Client: A methionine on one of the target's helices lies against both helices of my 92-residue minibinder. The target is a GNAT family acetyltransferase from Eubacteriales, or possibly one domain of it.

Target sequence: MTITYRKLKTEDLDIFIRMRIDQLREEGAEEDIDLVPALRDYYERHLTNDTFVSWLAMDGEKMIGTSGMSIVEKPPYFGCPNGKIGLLSSMYTEPSYRRMGIAKTLLGKVVDEAKKRGCGTVQITASDMGVMLYTDFGFVKNNNFMQYKL

Starting binder: QTLEEAEAEDARLRQQQRAVMDLMDKVDAAAQAARAVAEELGDRATPGQKQRAEQQKQEYKATLRGYERQMRPLVQQWLRVQAQIKRLRAQQ

The two are predicted to dock like this:
């Protein structure tokens, strides 16, 4: 078994979207709508304008891991003076490929990508399953996250 | 608490988190396999098959939520131990 890594291309989107849905299902998402059209529209637009990127882990031709990142701009602040943020959203590894260091490698690649693009910070809303990985990698939990549902 | 004691606690909490995560991985794999079967049947599924598939999906969700509830205190304890280790190492 040899795992290789490459960037997501538009022709990968059918499989990539399925893996994103799998990830959302693991996180307990309610599936009361068909999210596929909205995901496809988002990825097509943001791959075209280069504001979304993912590294992929491949076992031969099989996609088995992802590390999606949206590039967003917020008003500058002292923690990120240029306001440019890499938002991680699709860190996922197929369950049978876990515990092999794949997620750590993908995280390294996407953080390097954020650096090359001039992001001032990389952020994620991590599930409890991911906290040990991100903390070991060097992420700092700073959690006053609040949400008002509309 | 000594650094050695905090590092031992770190190891125990990592092991406990790993054990729960391994169980969650097995449930996720089983849920993926069940979805694949349901998708293969598609419109050919009887109403009874559709009803059983929906019940199974809810059972997997309930099981995963139970493991998530187990994970949360382990993660919070572990983060406190990480902060303690950082403080103790800074004193050396």

Consultant: That is target Met132. The structures and binding changes here all come from computation rather than laboratory measurement. Each mutant is compared with the reference, the best design so far, initially your starting binder.

Client: Gln17, on the binder's first helix, rests against target Met132. Would Q17R hurt the binder's grip?

Consultant: Yes, predicted binding is far weaker. No reliable pose emerges, so I can only infer that a charge is unwelcome beside that nonpolar side chain.

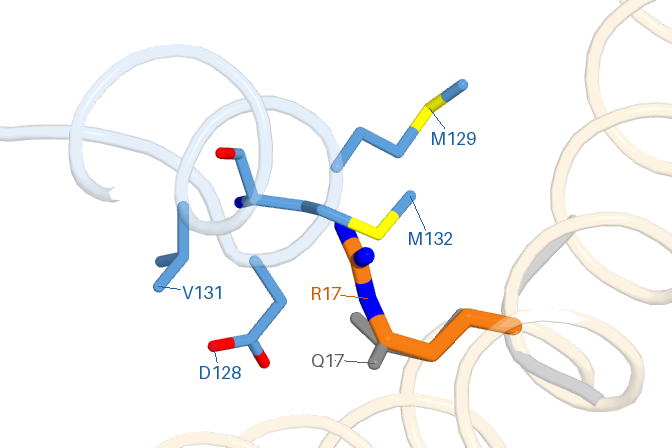
Q17R overlaid near target Met129 and Met132, with the old side chain gray, the new one orange and target residues blue. Dashes in these pictures mark polar contacts in a single prediction; some don't hold up in repeat predictions, and the text doesn't count them.

Client: Binder Asp28 touches target Glu26 and pairs with Arg98, while Trp78, on the binder's second helix, covers target Val131, Met132 and Thr135. What would you anticipate from D28Y/W78T?

Consultant: A large predicted decline, with no dependable pose. Losing either the salt bridge or the broad tryptophan ring could be responsible, and this mutant cannot separate them.

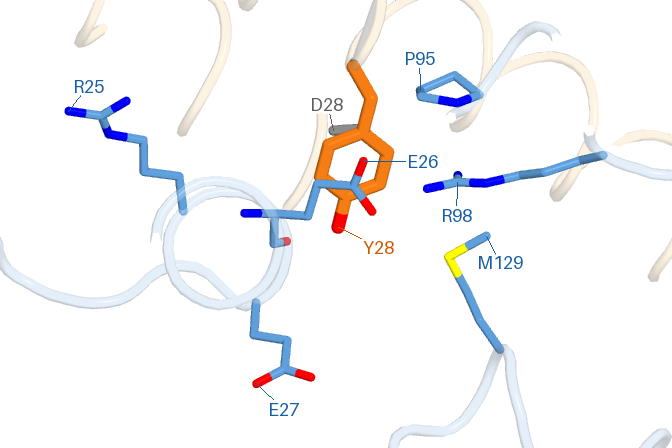
D28Y overlaid near target Glu26, Pro95 and Arg98.

Client: Binder Arg18, on the first helix, lies against target Arg99. Does the binder attach better after R18Y?

Consultant: Yes, it is predicted to attach better, and this becomes the reference. The tyrosine meets target Arg99 and Met132 and makes a backbone hydrogen bond with Arg99. It probably helps by replacing repulsion between positive charges with useful packing.

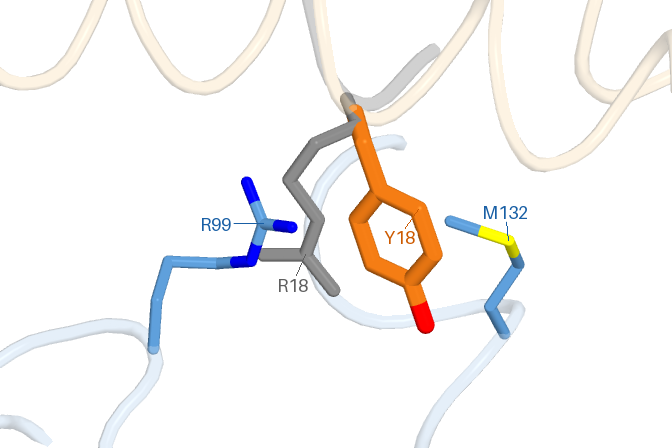
R18Y beside target Arg99 and Met132.

Client: Does Q17M/W78F sacrifice binding strength? Both original residues touch target Met132, and the tryptophan also reaches Val131 and Thr135.

Consultant: No, computed strength is preserved, and the reference stays. Both replacements keep those partners, and binder Met21 now reaches target Met132 too. A smaller aromatic ring seems adequate, at least in this pairing.

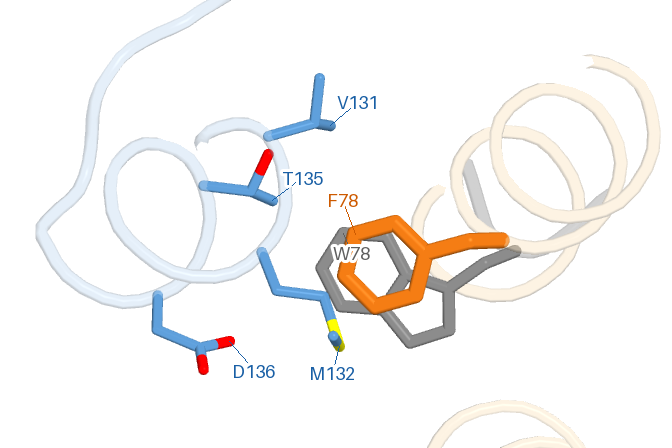
W78F beside target Val131, Met132 and Thr135.

Client: Binder Gln32 hydrogen-bonds to target Tyr92 and touches Pro95, whereas binder Tyr60 has no lasting target contact. Is binding better or worse after Q32Y/Y60N?

Consultant: Neither, it is expected to be similar. The new tyrosine lies against target Asp22 and hydrogen-bonds to Glu94, while the asparagine finds no steady partner. One set of contacts may simply replace another of similar worth.

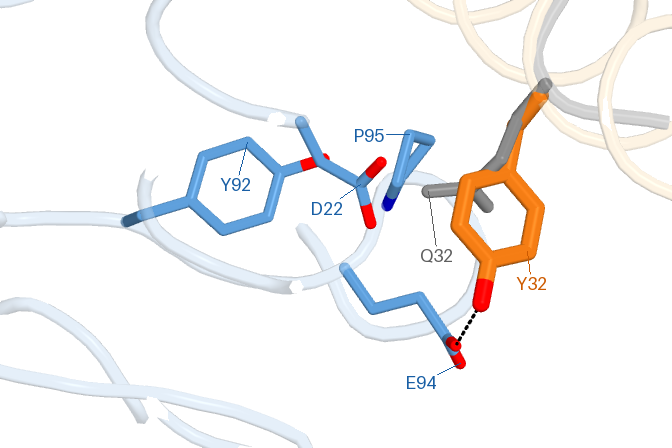
Q32Y among target Asp22, Tyr92, Glu94 and Pro95.

Client: Binder Gln17 touches target Met132, and binder Arg35 sits against the like-charged target Arg25. Would Q17F/R35Y hurt the grip?

Consultant: Yes, modelled binding weakens. The phenylalanine contacts target Met129 and Met132, the tyrosine stays against target Arg25, and further contacts appear elsewhere. These do not explain the decline, and this pair alone cannot show which mutation causes it.

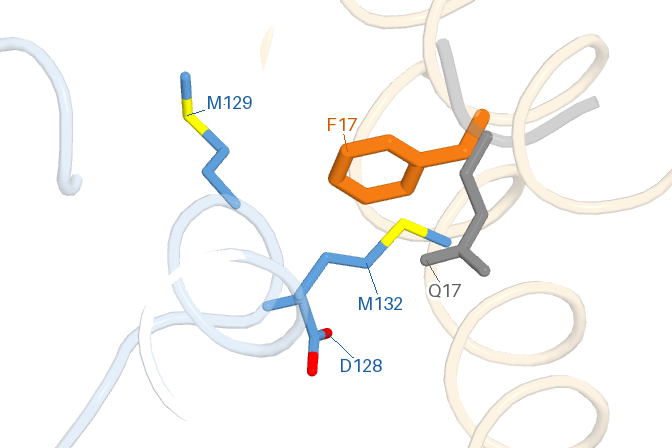
Q17F near target Asp128, Met129 and Met132.

Client: Met21, on the binder's first helix, leans on target Met129. What would you expect from M21L?

Consultant: Essentially no change in predicted binding. Leucine keeps that contact, and binder Glu68 also reaches target Met129. Either nonpolar side chain appears to serve.

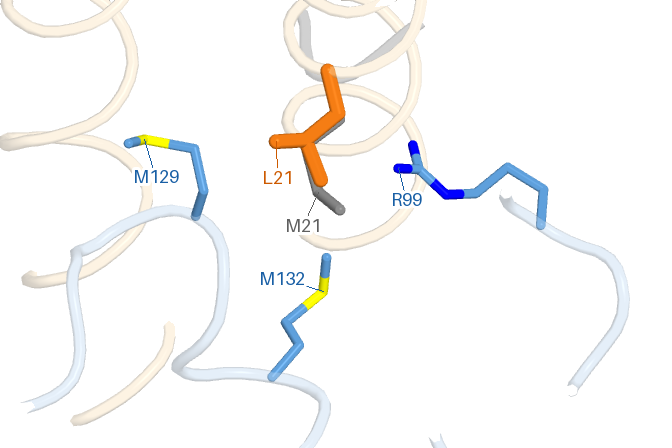
M21L near target Arg99, Met129 and Met132.

Client: Does the binder attach better with R35Y alone, replacing the arginine next to target Arg25?

Consultant: No, it is predicted to attach about as before. The ring still meets target Arg25, and binder Lys61 gains a hydrogen bond to the backbone of target Ala29, but binder Asp25 nears the like-charged target Glu26. This neutral result points to Q17F as the likely liability in the earlier pair, perhaps through its bulk.

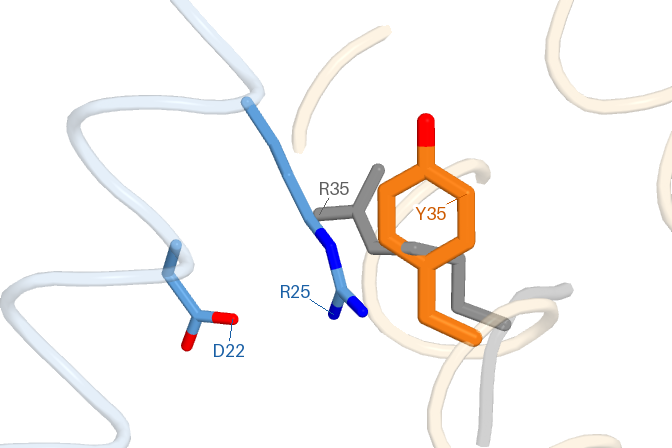
R35Y beside target Asp22 and Arg25.

Client: Arg72, on the binder's second helix, forms a salt bridge with target Asp128. Does R72K sacrifice strength?

Consultant: No, predicted strength holds. Lysine makes the same bridge, suggesting that either positive side chain will do. The reference still carries only R18Y.

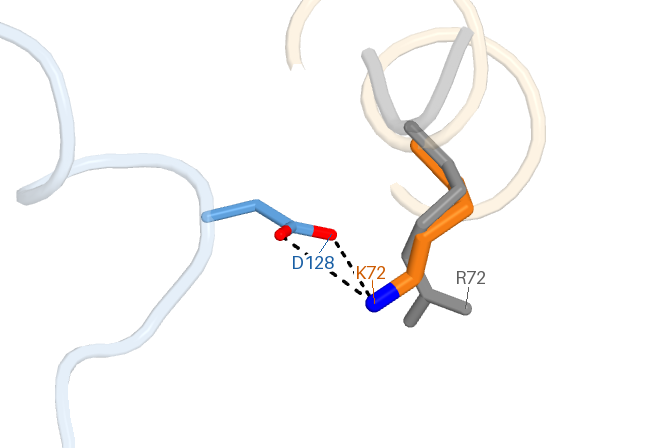
R72K beside target Asp128.

Client: On that helix, binder Glu68 only grazes target Glu26 and Asp128, and binder Met71 touches target Asp128. Better or worse after E68R/M71L?

Consultant: Better, by prediction, and both mutations join the reference. The arginine hydrogen-bonds to the backbone of target Glu26, and the leucine contacts target Asp128 and Met129, although binder Asp28 loses its bridge to target Arg98. Reversing a negative charge near acidic residues could help, as could the added packing, but neither mutation can take sole credit.

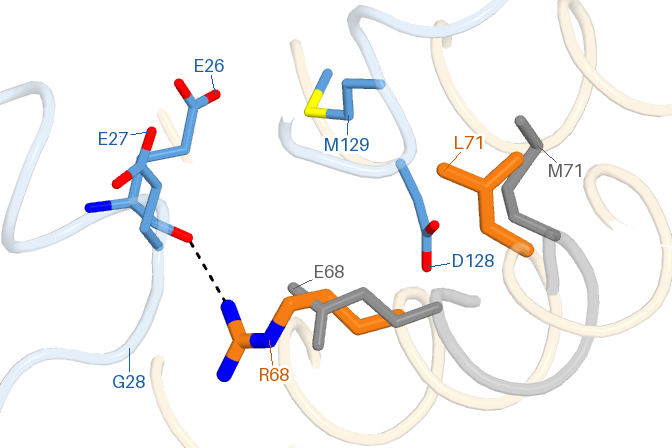
E68R/M71L near target Glu26, Glu27, Asp128 and Met129.

Client: Would R68A hurt the grip, given that arginine's hydrogen bond to the backbone of target Glu26?

Consultant: No, binding is expected to hold steady. Alanine makes no lasting target contact, so the bond looks dispensable in this design. The preceding gain may owe more to the leucine or to removing the glutamate. The reference keeps Arg68.

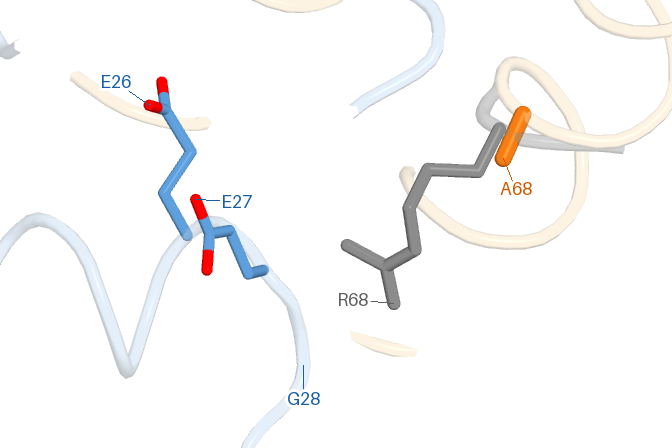
R68A near target Glu26, Glu27 and Gly28.

Client: Asp25, on the binder's first helix, bridges to target Arg98, touches Pro95 and sits near Glu26. What would you anticipate from D25L?

Consultant: A steep decline in computed binding. The binder adopts a different pose, with the leucine against target Tyr42. The aspartate's charge pairing probably helps fix the original orientation, despite its acidic neighbour.

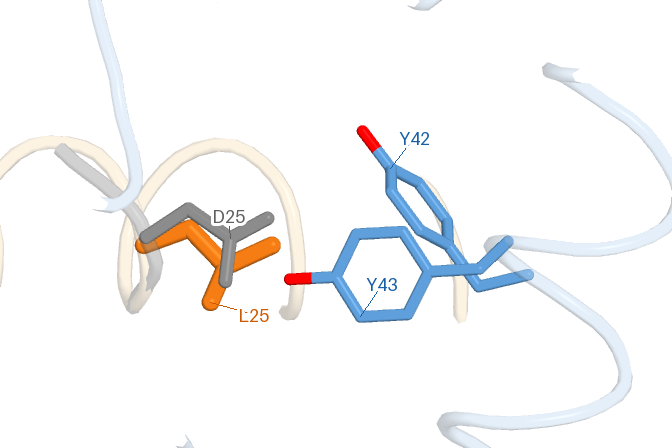
D25L near target Tyr42 and Tyr43, with the two binders overlaid.

Client: Binder Asp28 now touches target Pro95 and the like-charged Glu26. Does the binder attach better after D28F?

Consultant: Yes, modelled attachment improves, and D28F enters the reference. The ring nestles among target Asp22, Arg25, Glu26, Tyr92 and Pro95. Binder Ala29 also reaches target Pro95, and binder Gln32 gains hydrogen bonds to target Asp22 and Glu94, though binder Asp25 loses some packing with target Arg98. The likely benefit is exchanging a repelled charge, already without its salt bridge, for a broad surface that fits against rings and the carbon stems of charged residues.

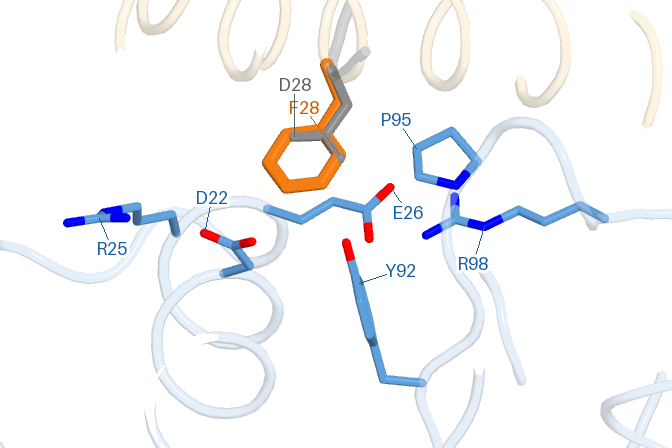
D28F among target Asp22, Arg25, Glu26, Tyr92 and Pro95.

Client: In this reference, binder Arg68 bonds to the backbone of target Glu26 and also touches Glu27. Does R68S sacrifice strength?

Consultant: Yes, a great deal of predicted strength is lost. The pose shifts, serine merely brushes target Ala29, and binder Arg72 and Leu79 lose their packing against target Asp128 and Lys141, respectively. Since alanine is tolerated in the earlier reference, the missing hydrogen bond is an insufficient explanation. Serine may support the helix less well, or the arginine may matter more alongside binder Phe28.

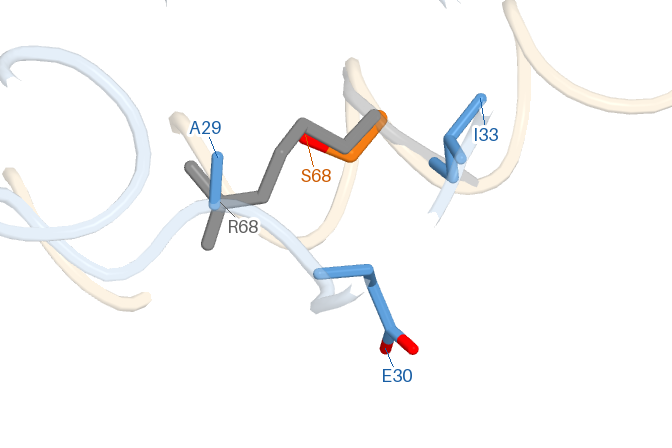
R68S near target Ala29, Glu30 and Ile33, with the two binders overlaid.

Client: Binder Trp78 still spans target Val131, Met132 and Thr135. Is binding better or worse after W78Q?

Consultant: Worse, according to the prediction. Of those partners, glutamine keeps only Met132, and binder Arg68 loses its contact with target Glu27. A narrow polar side chain presumably covers this largely nonpolar patch poorly.

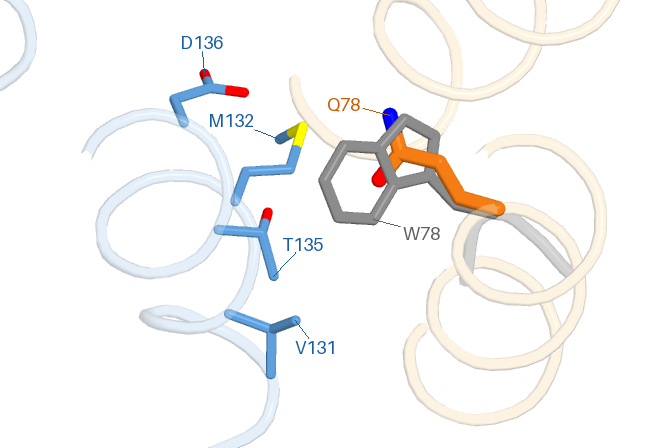
W78Q beside target Val131, Met132 and Thr135.

Client: Would W78I, replacing the same ring over the same patch, hurt the grip?

Consultant: Yes, computed binding is much weaker. Isoleucine reaches only target Met132 and the pose shifts. Binder Arg14 and Tyr18 both come off that methionine, and the tyrosine also leaves target Arg99. Given the tolerated mutant containing W78F, the position seems to need a flat aromatic face, beyond being nonpolar.

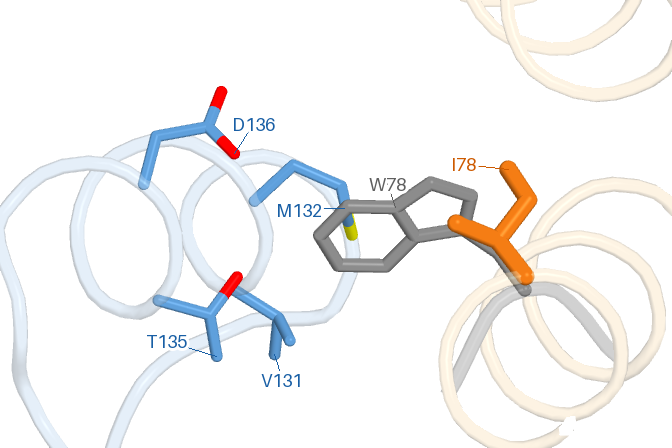
W78I beside target Val131, Met132 and Thr135.

Client: Binder Asp25, still near target Glu26, now bridges to both target Arg98 and Arg99. What would you expect from D25I?

Consultant: A large predicted decline. The binder sits differently, with isoleucine against target Tyr42 and Ser89. Both nonpolar replacements change the pose, which supports the idea that the aspartate is a charged anchor.

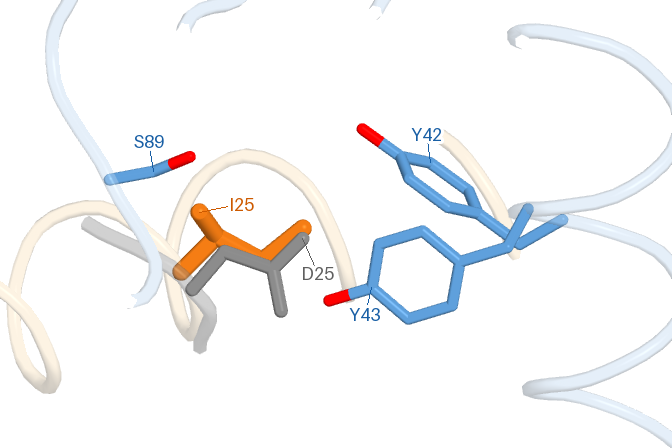
D25I near target Tyr42, Tyr43 and Ser89, with the two binders overlaid.

Client: Leu79, on the binder's second helix, touches target Val131 and Lys141. Does the binder attach better after L79E?

Consultant: No, predicted attachment is about as before. Glutamate keeps the contact with target Val131 and forms a salt bridge with Lys141, while binder Arg68 slips off target Glu27. The bridge may only repay the cost of drawing a charge partly out of water.

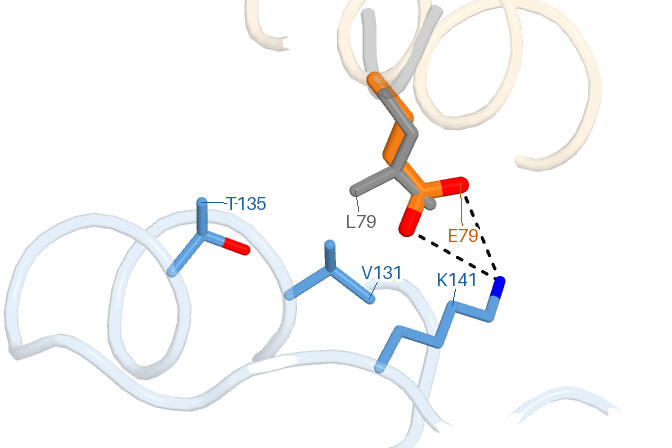
L79E near target Val131, Thr135 and Lys141.

Client: Which design comes out best overall?

Consultant: The reference carrying R18Y/D28F/E68R/M71L. Its predicted binding is far better than the starting binder's, and its interface is modelled with confidence.

Final binder: QTLEEAEAEDARLRQQQYAVMDLMDKVFAAAQAARAVAEELGDRATPGQKQRAEQQKQEYKATLRGYRRQLRPLVQQWLRVQAQIKRLRAQQ

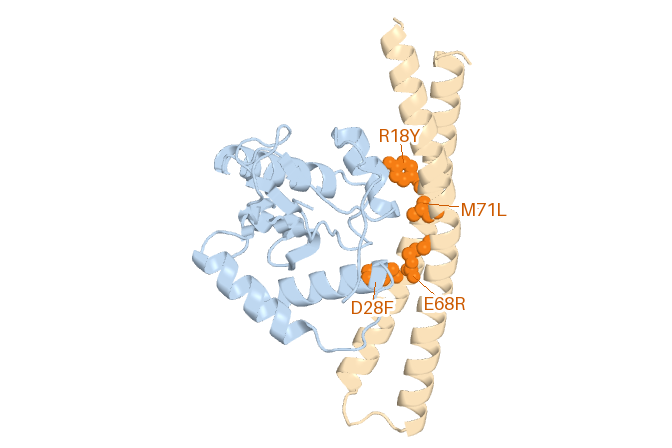
The whole final complex, with the target pale blue, the binder pale orange and the R18Y/D28F/E68R/M71L side chains as orange spheres.

Client: What does this target want from a binder?

Consultant: The predictions favor aromatic rings at three binder positions: Tyr18 against target Arg99 and Met132, Phe28 beside target Tyr92 and Pro95, and Trp78, or perhaps phenylalanine, across target Val131, Met132 and Thr135. Nonpolar side chains at binder positions 21, 24 and 71 surround target Met129.

They also favor matched charges, most clearly binder Asp25 facing target Arg98 and Arg99. Either arginine or lysine at binder position 72 pairs with target Asp128, and arginine is the safest choice at 68. Binder positions 32, 35 and 79 appear more forgiving.

In the binder, the predictions argue against nonpolar replacements at 25, smaller nonaromatic side chains at 78, serine at 68, and arginine or probably phenylalanine at 17. Removing a charge looks useful where it faces repulsion and has no partner, but costly where its salt bridges appear to hold the pose.